The target is a NUDIX domain-containing protein: MKTQKFPHPTVGALIFNPEGKMLLVRTHKFHNKYVVPGGHIEVGEKMTDALIREAKEETGLDIYDLEFIFFQEFIQNKSFWKNMHFIFFDFACKTDSSDVILNNEAQSYVWVTLDEALELPIDSYTGNAIRELMKKREK

The starting binder is a nanobody, numbered sequentially along its chain: QVQLVESGGGLVRTGGSLRLSCAASGSIYDIFPFKWYRQAPGLQREWIATIFSDGEIDYASSVEGRFTGSRENEETVYLYLNNLEPEDTAVYYCEVSLGPRGPSYWGQGTQVTVSS

Backbone model:
Amino acid sequence: MKTQKFPHPTVGALIFNPEGKMLLVRTHKFHNKYVVPGGHIEVGEKMTDALIREAKEETGLDIYDLEFIFFQEFIQNKSFWKNMHFIFFDFACKTDSSDVILNNEAQSYVWVTLDEALELPIDSYTGNAIRELMKKREK
Amino acid sequence: QVQLVESGGGLVRTGGSLRLSCAASGSIYDIFPFKWYRQAPGLQREWIATIFSDGEIDYASSVEGRFTGSRENEETVYLYLNNLEPEDTAVYYCEVSLGPRGPSYWGQGTQVTVSS
Repeated sequence: MKTQKFPHPTVGALIFNPEGKMLLVRTHKFHNKYVVPGGHIEVGEKMTDALIREAKEETGLDIYDLEFIFFQEFIQNKSFWKNMHFIFFDFACKTDSSDVILNNEAQSYVWVTLDEALELPIDSYTGNAIRELMKKREK
Repeated sequence: QVQLVESGGGLVRTGGSLRLSCAASGSIYDIFPFKWYRQAPGLQREWIATIFSDGEIDYASSVEGRFTGSRENEETVYLYLNNLEPEDTAVYYCEVSLGPRGPSYWGQGTQVTVSS
């Protein structure tokens, strides 16, 4: 009965519009906190292709200029996902439009500066990615 | 892709009991948490229970002590509704999310009606 388990690799997209603002979506999955769009990397799929696909599916946006930020590990979390293991590969990227069409996974969205994002109720992993990107760009 | 189907709703008198089922089909490849929600007419959808991957269950205070969840396997969870009151009348939904960045799926709901 027990299925063999592996860590679940995922991608996350810090998407910037032409005004230089970043997209956050609000989701019931994270207690109505703001998160970045993203999803699973499927078997046979490059992670950059996964990011483009997930951004299109979740937000309707076409993204480009993908820049790898870092990875994060979600292990033994005491939250909703306890006893589960995920790997987050996070990218900064650009889009040419601010016109978001959400699917059923998020209820609302905002375009914000990085500083504004850190003042919103964001999940810790999204916050880590924002702070890492800010750090890389201050050099 | 995943499809969820809730069943087991119906009409019961105050003090009655029902067992709701939520069955998933399609690509469930791990033991993911399931949530139960309900929505009464004219109200917002209300979270009522989470059945975690390890079998632990959290309940909303409005139903704690009266409702009991359980998990059968990766695809099927139950919600036992006991000591039902007219205020419990609602459409009951289940939801599964395939991880913090995975897709979310909702069932069409099952109607529970509690008469006095």

All structures and binding effects described here are computed predictions, not experimental findings.

Does combining E95Q, R101F and P103N in the binder's CDR3 raise, lower or preserve predicted binding?

Result: It lowers predicted binding sharply, so the starting design stays as the reference, the best design so far. There, R101 lies against target T10, V11 and F88, hydrogen-bonds to the V11 backbone and forms a salt bridge with target D90. Binder E95 and P103 make little or no contact. The candidate has no reliable bound structure, but a plausible cause is that phenylalanine cannot supply arginine's polar bonds.

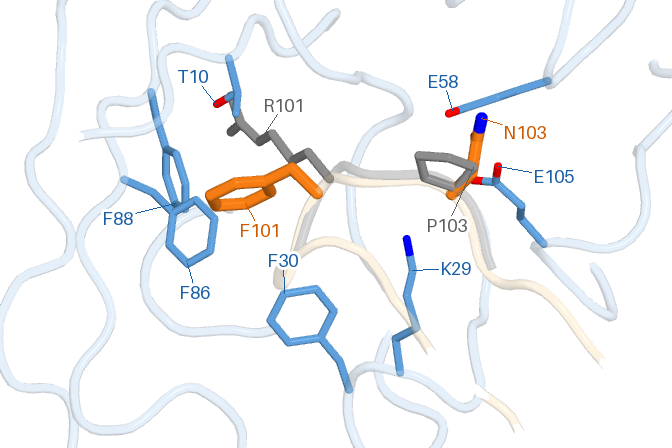
R101F and P103N are laid onto the reference pose, with old side chains gray, new ones orange and target residues, including T10, F88 and E105, blue. Dashes in these pictures mark polar contacts in a single prediction; the text follows the consensus of the predictions, so the two can differ.

Do E56Q and R101W make the modelled association less stable?

Result: Yes, it is predicted to be far less stable, and the binder cannot be placed with confidence. Glutamine removes the charge that pairs E56, in CDR2, with target K82, while tryptophan removes the one that pairs R101 with target D90. Either loss could contribute.

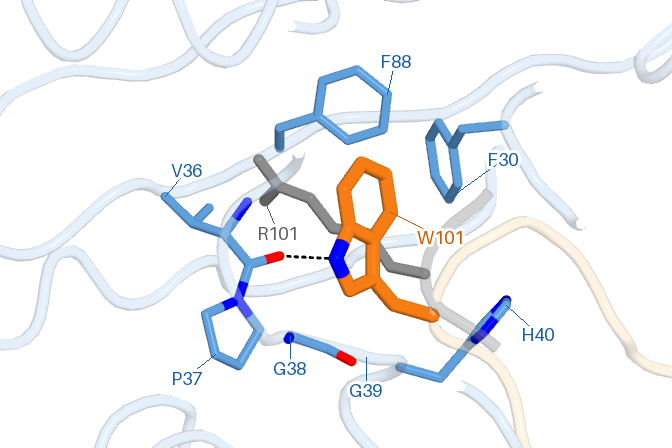
R101W is shown with target V36, G38, G39 and F88.

How would you characterise the effect of P33M with R101Y?

Result: Very unfavourable: predicted binding suffers, and no dependable pose emerges. In the reference, P33 in CDR1 rests on target F80 and W81, a fit that methionine might disturb. Still, every candidate so far puts an aromatic ring at binder position 101, which suggests that a ring is a poor replacement for the flexible, charged arginine.

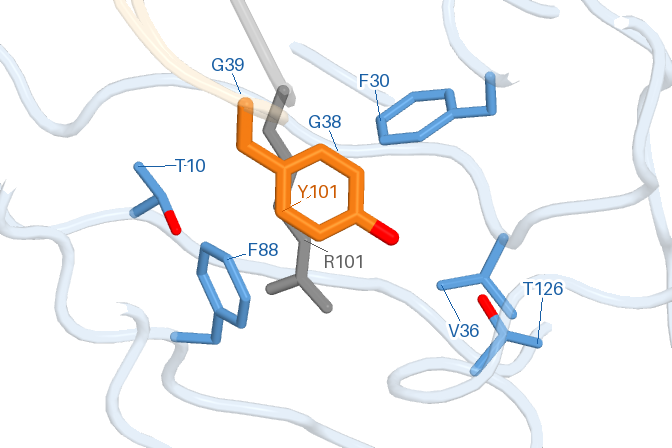
R101Y is shown with target T10, V36, G39 and F88.

Would you expect Y29S and P100W to loosen the binder's hold?

Result: Yes, the predicted hold loosens greatly, leaving the binder's position uncertain. In the reference, Y29 in CDR1 contacts target H8 and hydrogen-bonds to target H40, while P100 in CDR3 nestles among target F30, W81, F86 and F88. Serine gives up the tyrosine ring, and tryptophan may be too bulky for the proline's aromatic pocket.

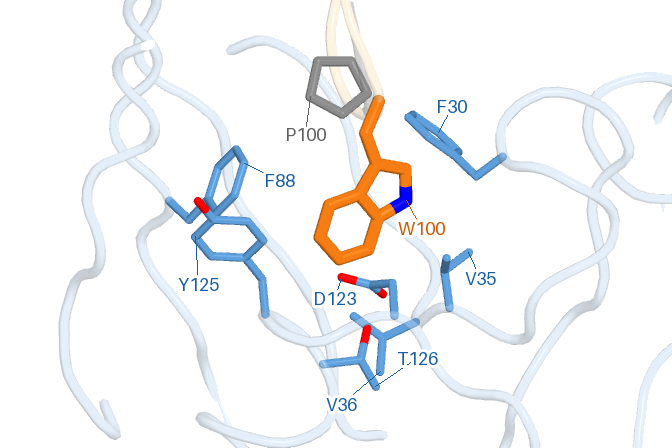
P100W is shown with target F30, V36, F88 and Y125.

Is the candidate carrying D30G, D58E and S97V a gain, a loss or neutral for binding?

Result: Neutral in the prediction, so the reference is unchanged. Glycine in CDR1 gives up D30's salt bridge to target K5 and hydrogen bond to target H8. In CDR3, valine meets target F80 and W81, where serine meets K29 and W81. Binder position 58 makes no lasting contact either way. The changes may offset each other, or D30's polar bonds may be worth little.

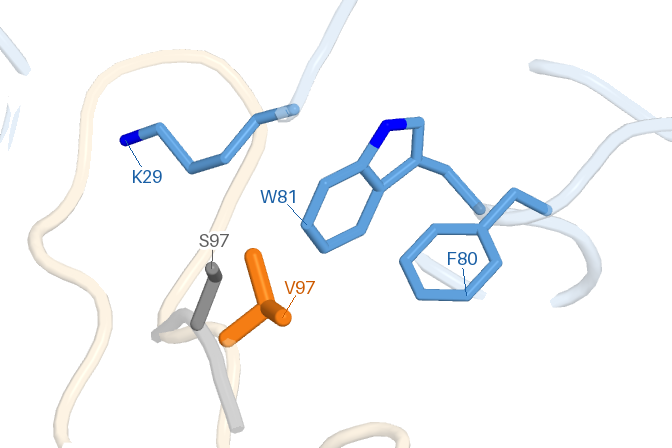
S97V is shown with target K29, F80 and W81.

Would Y29D, D30L and K35M, all in CDR1, help or hurt the interaction?

Result: They are predicted to help, and this candidate becomes the reference. D29 only grazes target K5 and H8, without tyrosine's bond to target H40. L30 trades aspartate's polar bonds for nonpolar contact with target F86, and M35 lies against target K29, whereas K35 lies against F80.

The binder also shifts: its P33 and T50 leave target F80, its W47 reaches target H28, and its F52 reaches target K29 and H31. Leucine suits an aromatic neighbour, and methionine can sit beside a lysine without charge repulsion. Both may favour the new pose, though no substitution is tested alone.

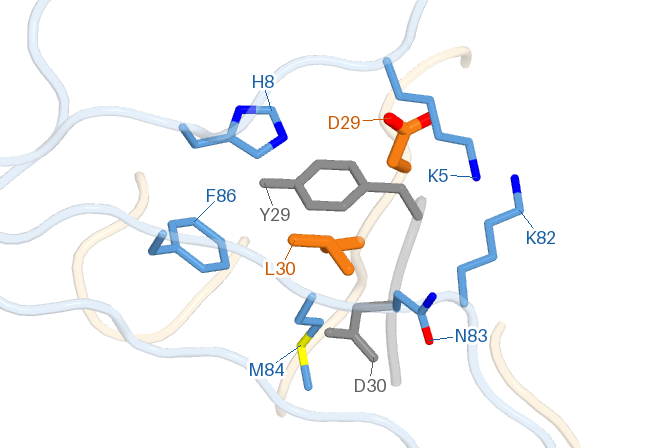
D30L and Y29D are shown with target K5, H8, M84 and F86, with the old binder laid onto the new pose.

Do L98Y and P100F, in CDR3, raise, lower or preserve binding?

Result: They lower predicted binding greatly, and no trustworthy pose remains. In the reference, L98 only brushes target H40 and F86, but P100 sits among target F30, F74, F86 and F88. As with tryptophan, a large ring at position 100 probably crowds this pocket, although L98Y may share the blame.

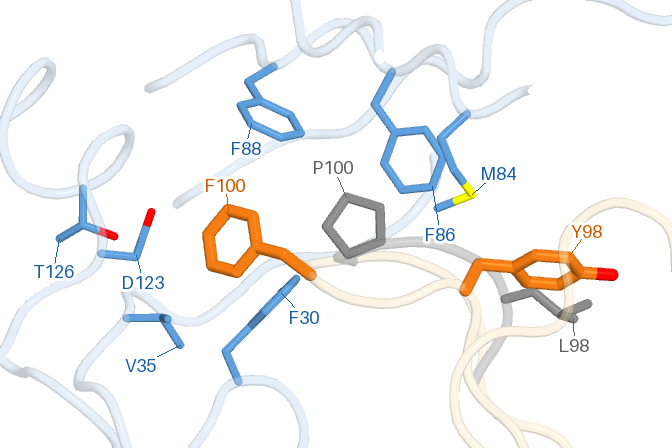
P100F and L98Y are shown with target F30, M84, F86 and F88.

Do S53N and E56T, in CDR2, make the association less stable?

Result: No, it is predicted to become more stable, and both substitutions join the reference. N53 stays against target W81 but lacks serine's backbone hydrogen bond to it, and T56 largely withdraws from target H31. Meanwhile, binder I31 gains a backbone hydrogen bond to target W81, and framework residues R71 and E74 reach target F80. The local contacts do not explain the gain, which may come from this wider adjustment.

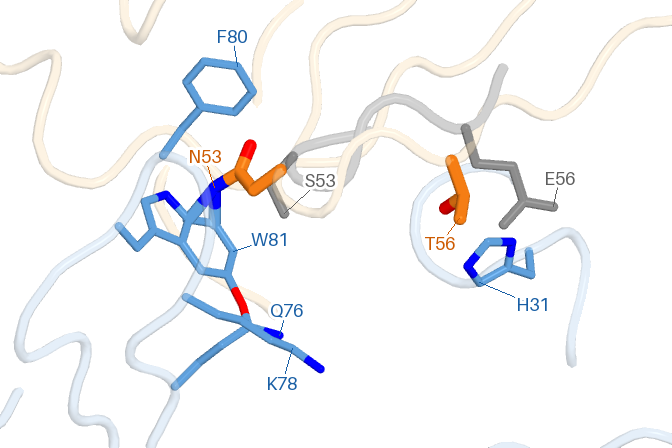
S53N and E56T are shown with target H31, Q76, F80 and W81.

What is the effect on binding of I28T with P33V, both in CDR1?

Result: Strongly favourable: predicted binding improves, and this candidate is now the reference. Position 28 exchanges contact with target K2 for a backbone hydrogen bond to target K82, while valine, like proline, rests on target K29. Binder N53 gains a hydrogen bond to target Q76, although I31 loses its bond to target W81. Removing proline's backbone constraint and making position 28 more polar may let the loops settle better, but the two effects cannot be separated.

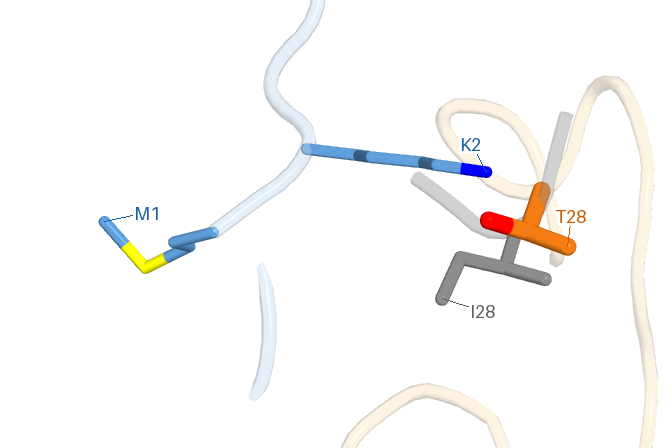
I28T is shown with target M1 and K2.

Would you expect F32D and P103A to loosen the hold on the target?

Result: Yes, the computed hold loosens. F32, in CDR1, covers a hydrophobic patch formed by target F30, F74 and M84, of which aspartate keeps only M84. Binder L30 also loses target F86, while position 103 is peripheral with either residue. Placing a charge on that patch is the likelier cause, and new polar contacts elsewhere, including a salt bridge from binder E74 to target K82, do not compensate.

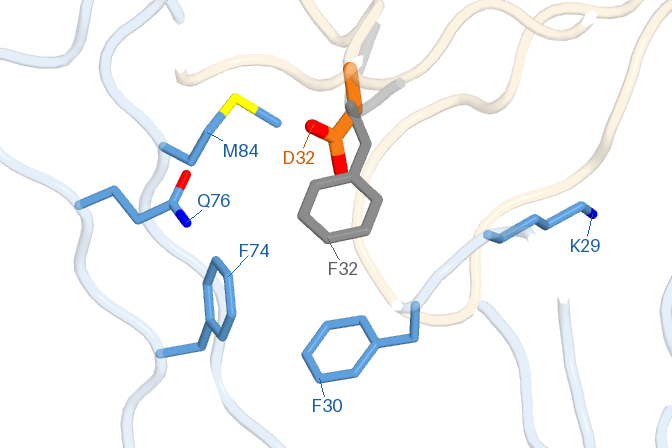
F32D is shown with target F30, F74 and M84.

Would you label the combination of N53Y, G55Y and R101I a gain, a loss or neutral?

Result: A large predicted loss. The CDR2 tyrosines find packing partners, Y53 on target F74, Q76, W81 and M84, and Y55 on target F80, but N53's hydrogen bonds to target Q76, W81 and K82 disappear. I101 lies against target G38 and G39, without arginine's bonds to V11 and D90. Added nonpolar contact seems not to repay the lost polar bonds.

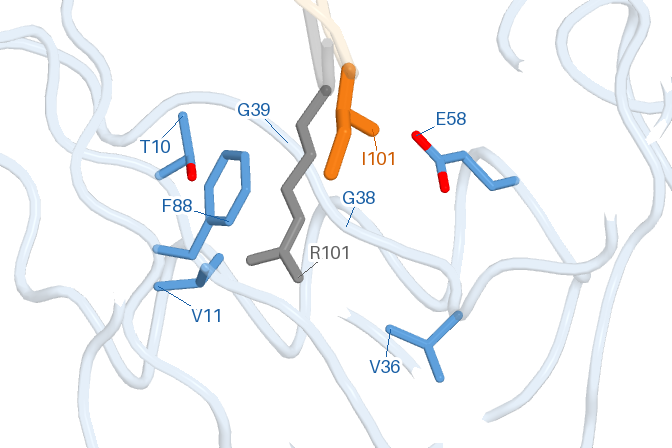
R101I is shown with target T10, V11, G38, G39 and F88.

Would E95D with P100A help or hurt?

Result: The pair is predicted to hurt badly. Binder position 95 has no persistent target contact with either acid. Alanine at 100 still reaches target F86 and F88 but loses F30 and F74. Since larger residues also fare poorly here, proline probably offers a suitable size while stiffening the loop, though an indirect effect of E95D remains possible.

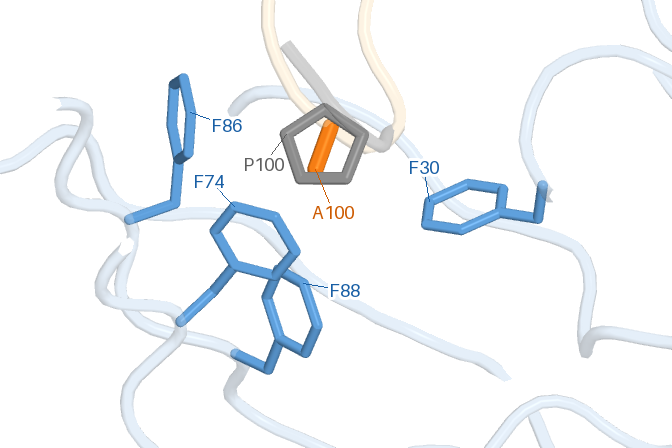
P100A is shown with target F30, F74, F86 and F88.

Is binding raised, lowered or preserved by R101M with G102K?

Result: Predicted binding is lowered a great deal. Methionine contacts target G38 and G39 but cannot reproduce arginine's bonds to V11 and D90. K102 lies against target H8 and H40 and makes a backbone hydrogen bond to K29, where glycine has only glancing contacts. Binder G26 and T28 also lose their backbone bonds to the target. A positive charge one position along apparently cannot stand in for R101.

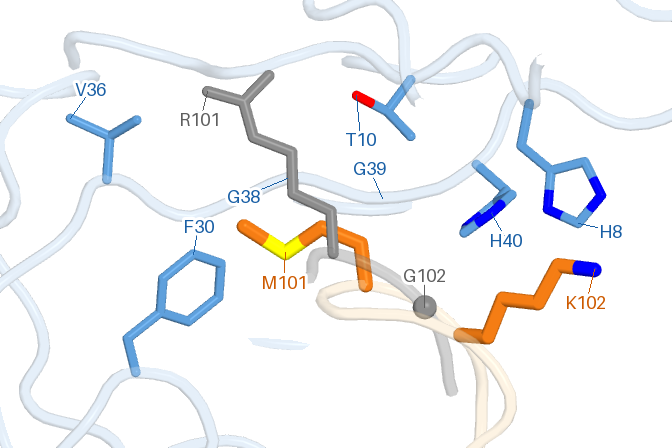
R101M and G102K are shown with target H8, G38, G39 and H40.

Do V33P, M35K and N53S make the association less stable?

Result: Yes, the modelled association is much less stable, with no convincing bound arrangement. Each substitution restores a starting residue. In the reference, V33 and M35 both lean on target K29, and N53 hydrogen-bonds to target Q76 and the backbone of W81 and K82. Lysine at 35 may repel target K29, and proline may constrain CDR1, but the individual costs are unknown.

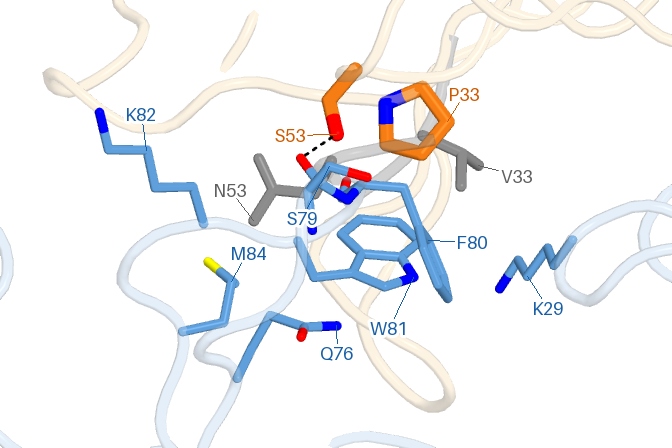
N53S and V33P are shown with target K29, Q76, W81 and K82.

How would you characterise F52D with N53S, both in CDR2?

Result: Unfavourable: predicted binding suffers. F52 spans target K29 and H31, whereas aspartate hydrogen-bonds to H31 and loses K29. Serine keeps the bond to target Q76 but not those to the backbone of W81 and K82. Both smaller side chains retain only part of the original contacts, which may explain the decline.

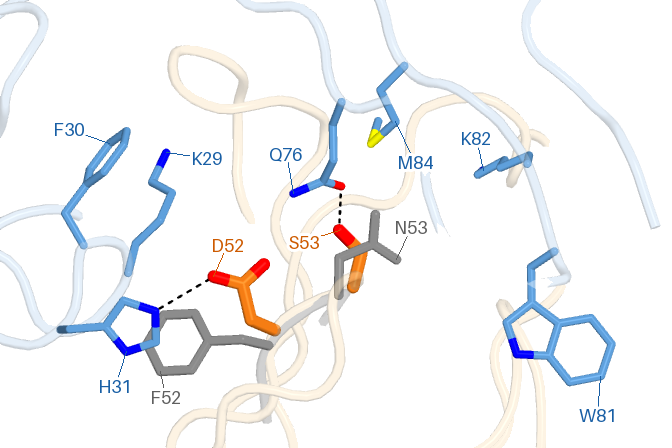
N53S and F52D are shown with target K29, H31, Q76, W81 and K82.

Would you expect L30V, D58H and S97E to loosen the binder's grip?

Result: Yes, the predicted grip is far looser. Valine keeps target Q4 and picks up M84 but loses leucine's contacts with H8 and F86. H58 stays against target H31 without aspartate's hydrogen bond, and binder G26 and T28 lose their backbone bonds to the target. E97 turns a faint contact with target K29 into a salt bridge, which appears too little to offset the losses.

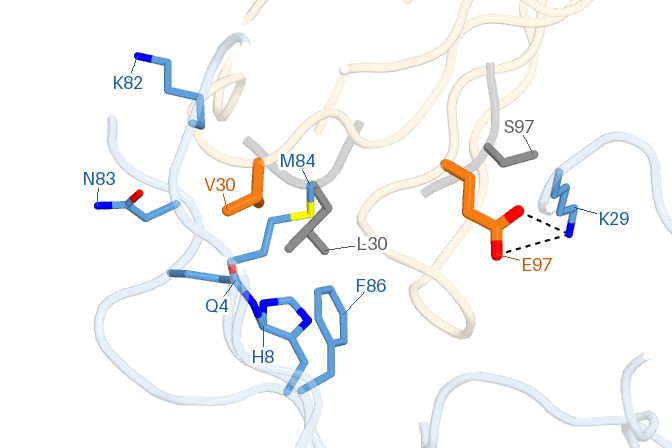
L30V and S97E are shown with target Q4, H8, K29, M84 and F86.

Do I31L, L98E and G102S amount to a gain, a loss or a neutral change?

Result: A large loss in predicted binding. Binder position 31 hardly meets the target with either residue. L98's backbone hydrogen bond to target H40 disappears, and glutamate sits at the edge of the nonpolar target residues M84 and F86. S102 gains hydrogen bonds to target K29 and H40, but binder G26 and T28 lose theirs to K2 and K82. A poorly placed charge or the loss of glycine's flexibility could be responsible.

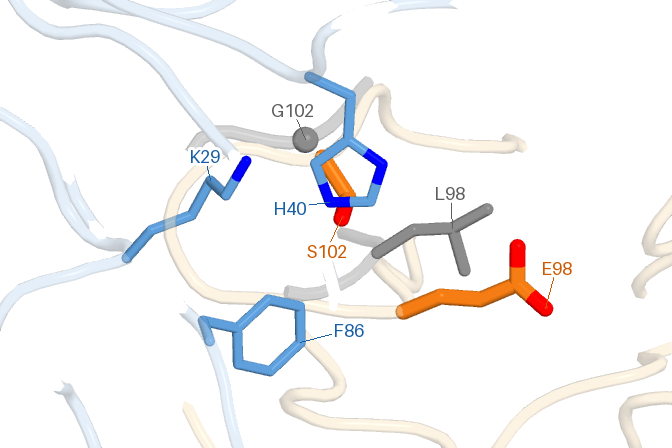
G102S and L98E are shown with target K29, H40 and F86.

Would F32Y, T50R and S104W help or hurt the interaction?

Result: They are predicted to hurt severely, and the binder finds no clear placement. In the reference, F32 covers target F30, F74 and M84, T50 hydrogen-bonds to the backbone of target H28, and S104 makes a backbone hydrogen bond to target E105. Every replacement is larger, so crowding is plausible, but no contacts are available to identify the cause.

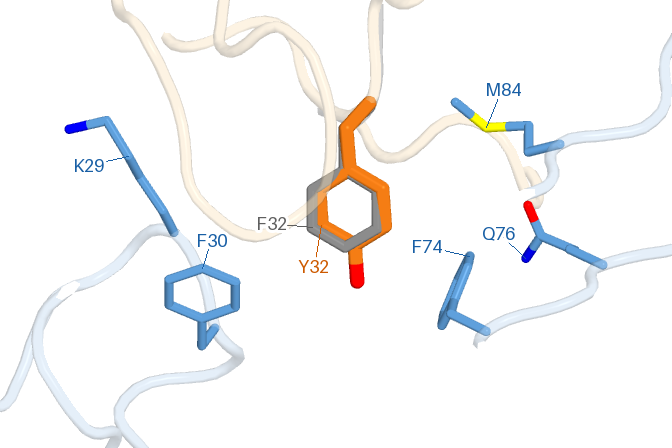
F32Y is shown with target F30, F74, Q76 and M84.

The best design in this series is the reference established by I28T and P33V, which also carries Y29D, D30L, K35M, S53N and E56T. It is predicted to bind far better than the start, with a confidently modelled interface.

Its sequence is: QVQLVESGGGLVRTGGSLRLSCAASGSTDLIFVFMWYRQAPGLQREWIATIFNDGTIDYASSVEGRFTGSRENEETVYLYLNNLEPEDTAVYYCEVSLGPRGPSYWGQGTQVTVSS

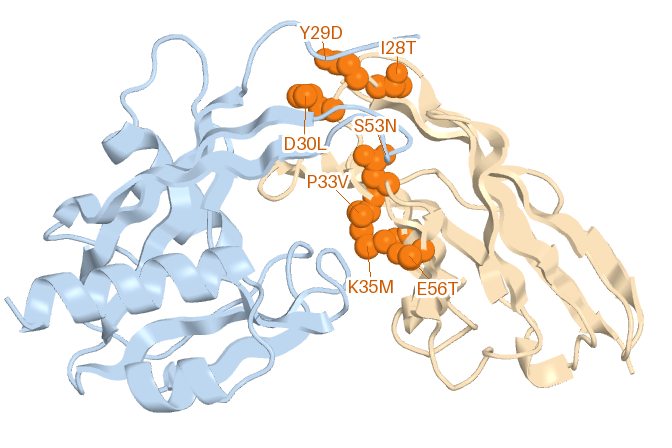
The whole final complex is shown with the target pale blue, the binder pale orange and the side chains that differ from the start as orange spheres.

Against this target, the predictions favour a CDR3 with proline at 100, fitted among target F30, F74, F86 and F88, and arginine at 101, bonded to target D90 and the V11 backbone. In CDR1 they favour hydrophobic side chains: leucine at 30 against target H8 and F86, phenylalanine at 32 on target F30, F74 and M84, and valine at 33 and methionine at 35 beside target K29. Threonine at 28 accompanies a backbone bond to target K82. In CDR2 they favour phenylalanine at 52 across target K29 and H31, and asparagine at 53 for hydrogen bonds to target Q76 and the nearby backbone.

Because the substitutions come in groups, each preference is an inference. On that basis, the predictions argue against replacing binder R101 with an uncharged residue, enlarging or shrinking P100, placing acids against the target's nonpolar patch, and giving up well-fitted packing for an extra salt bridge or hydrogen bond.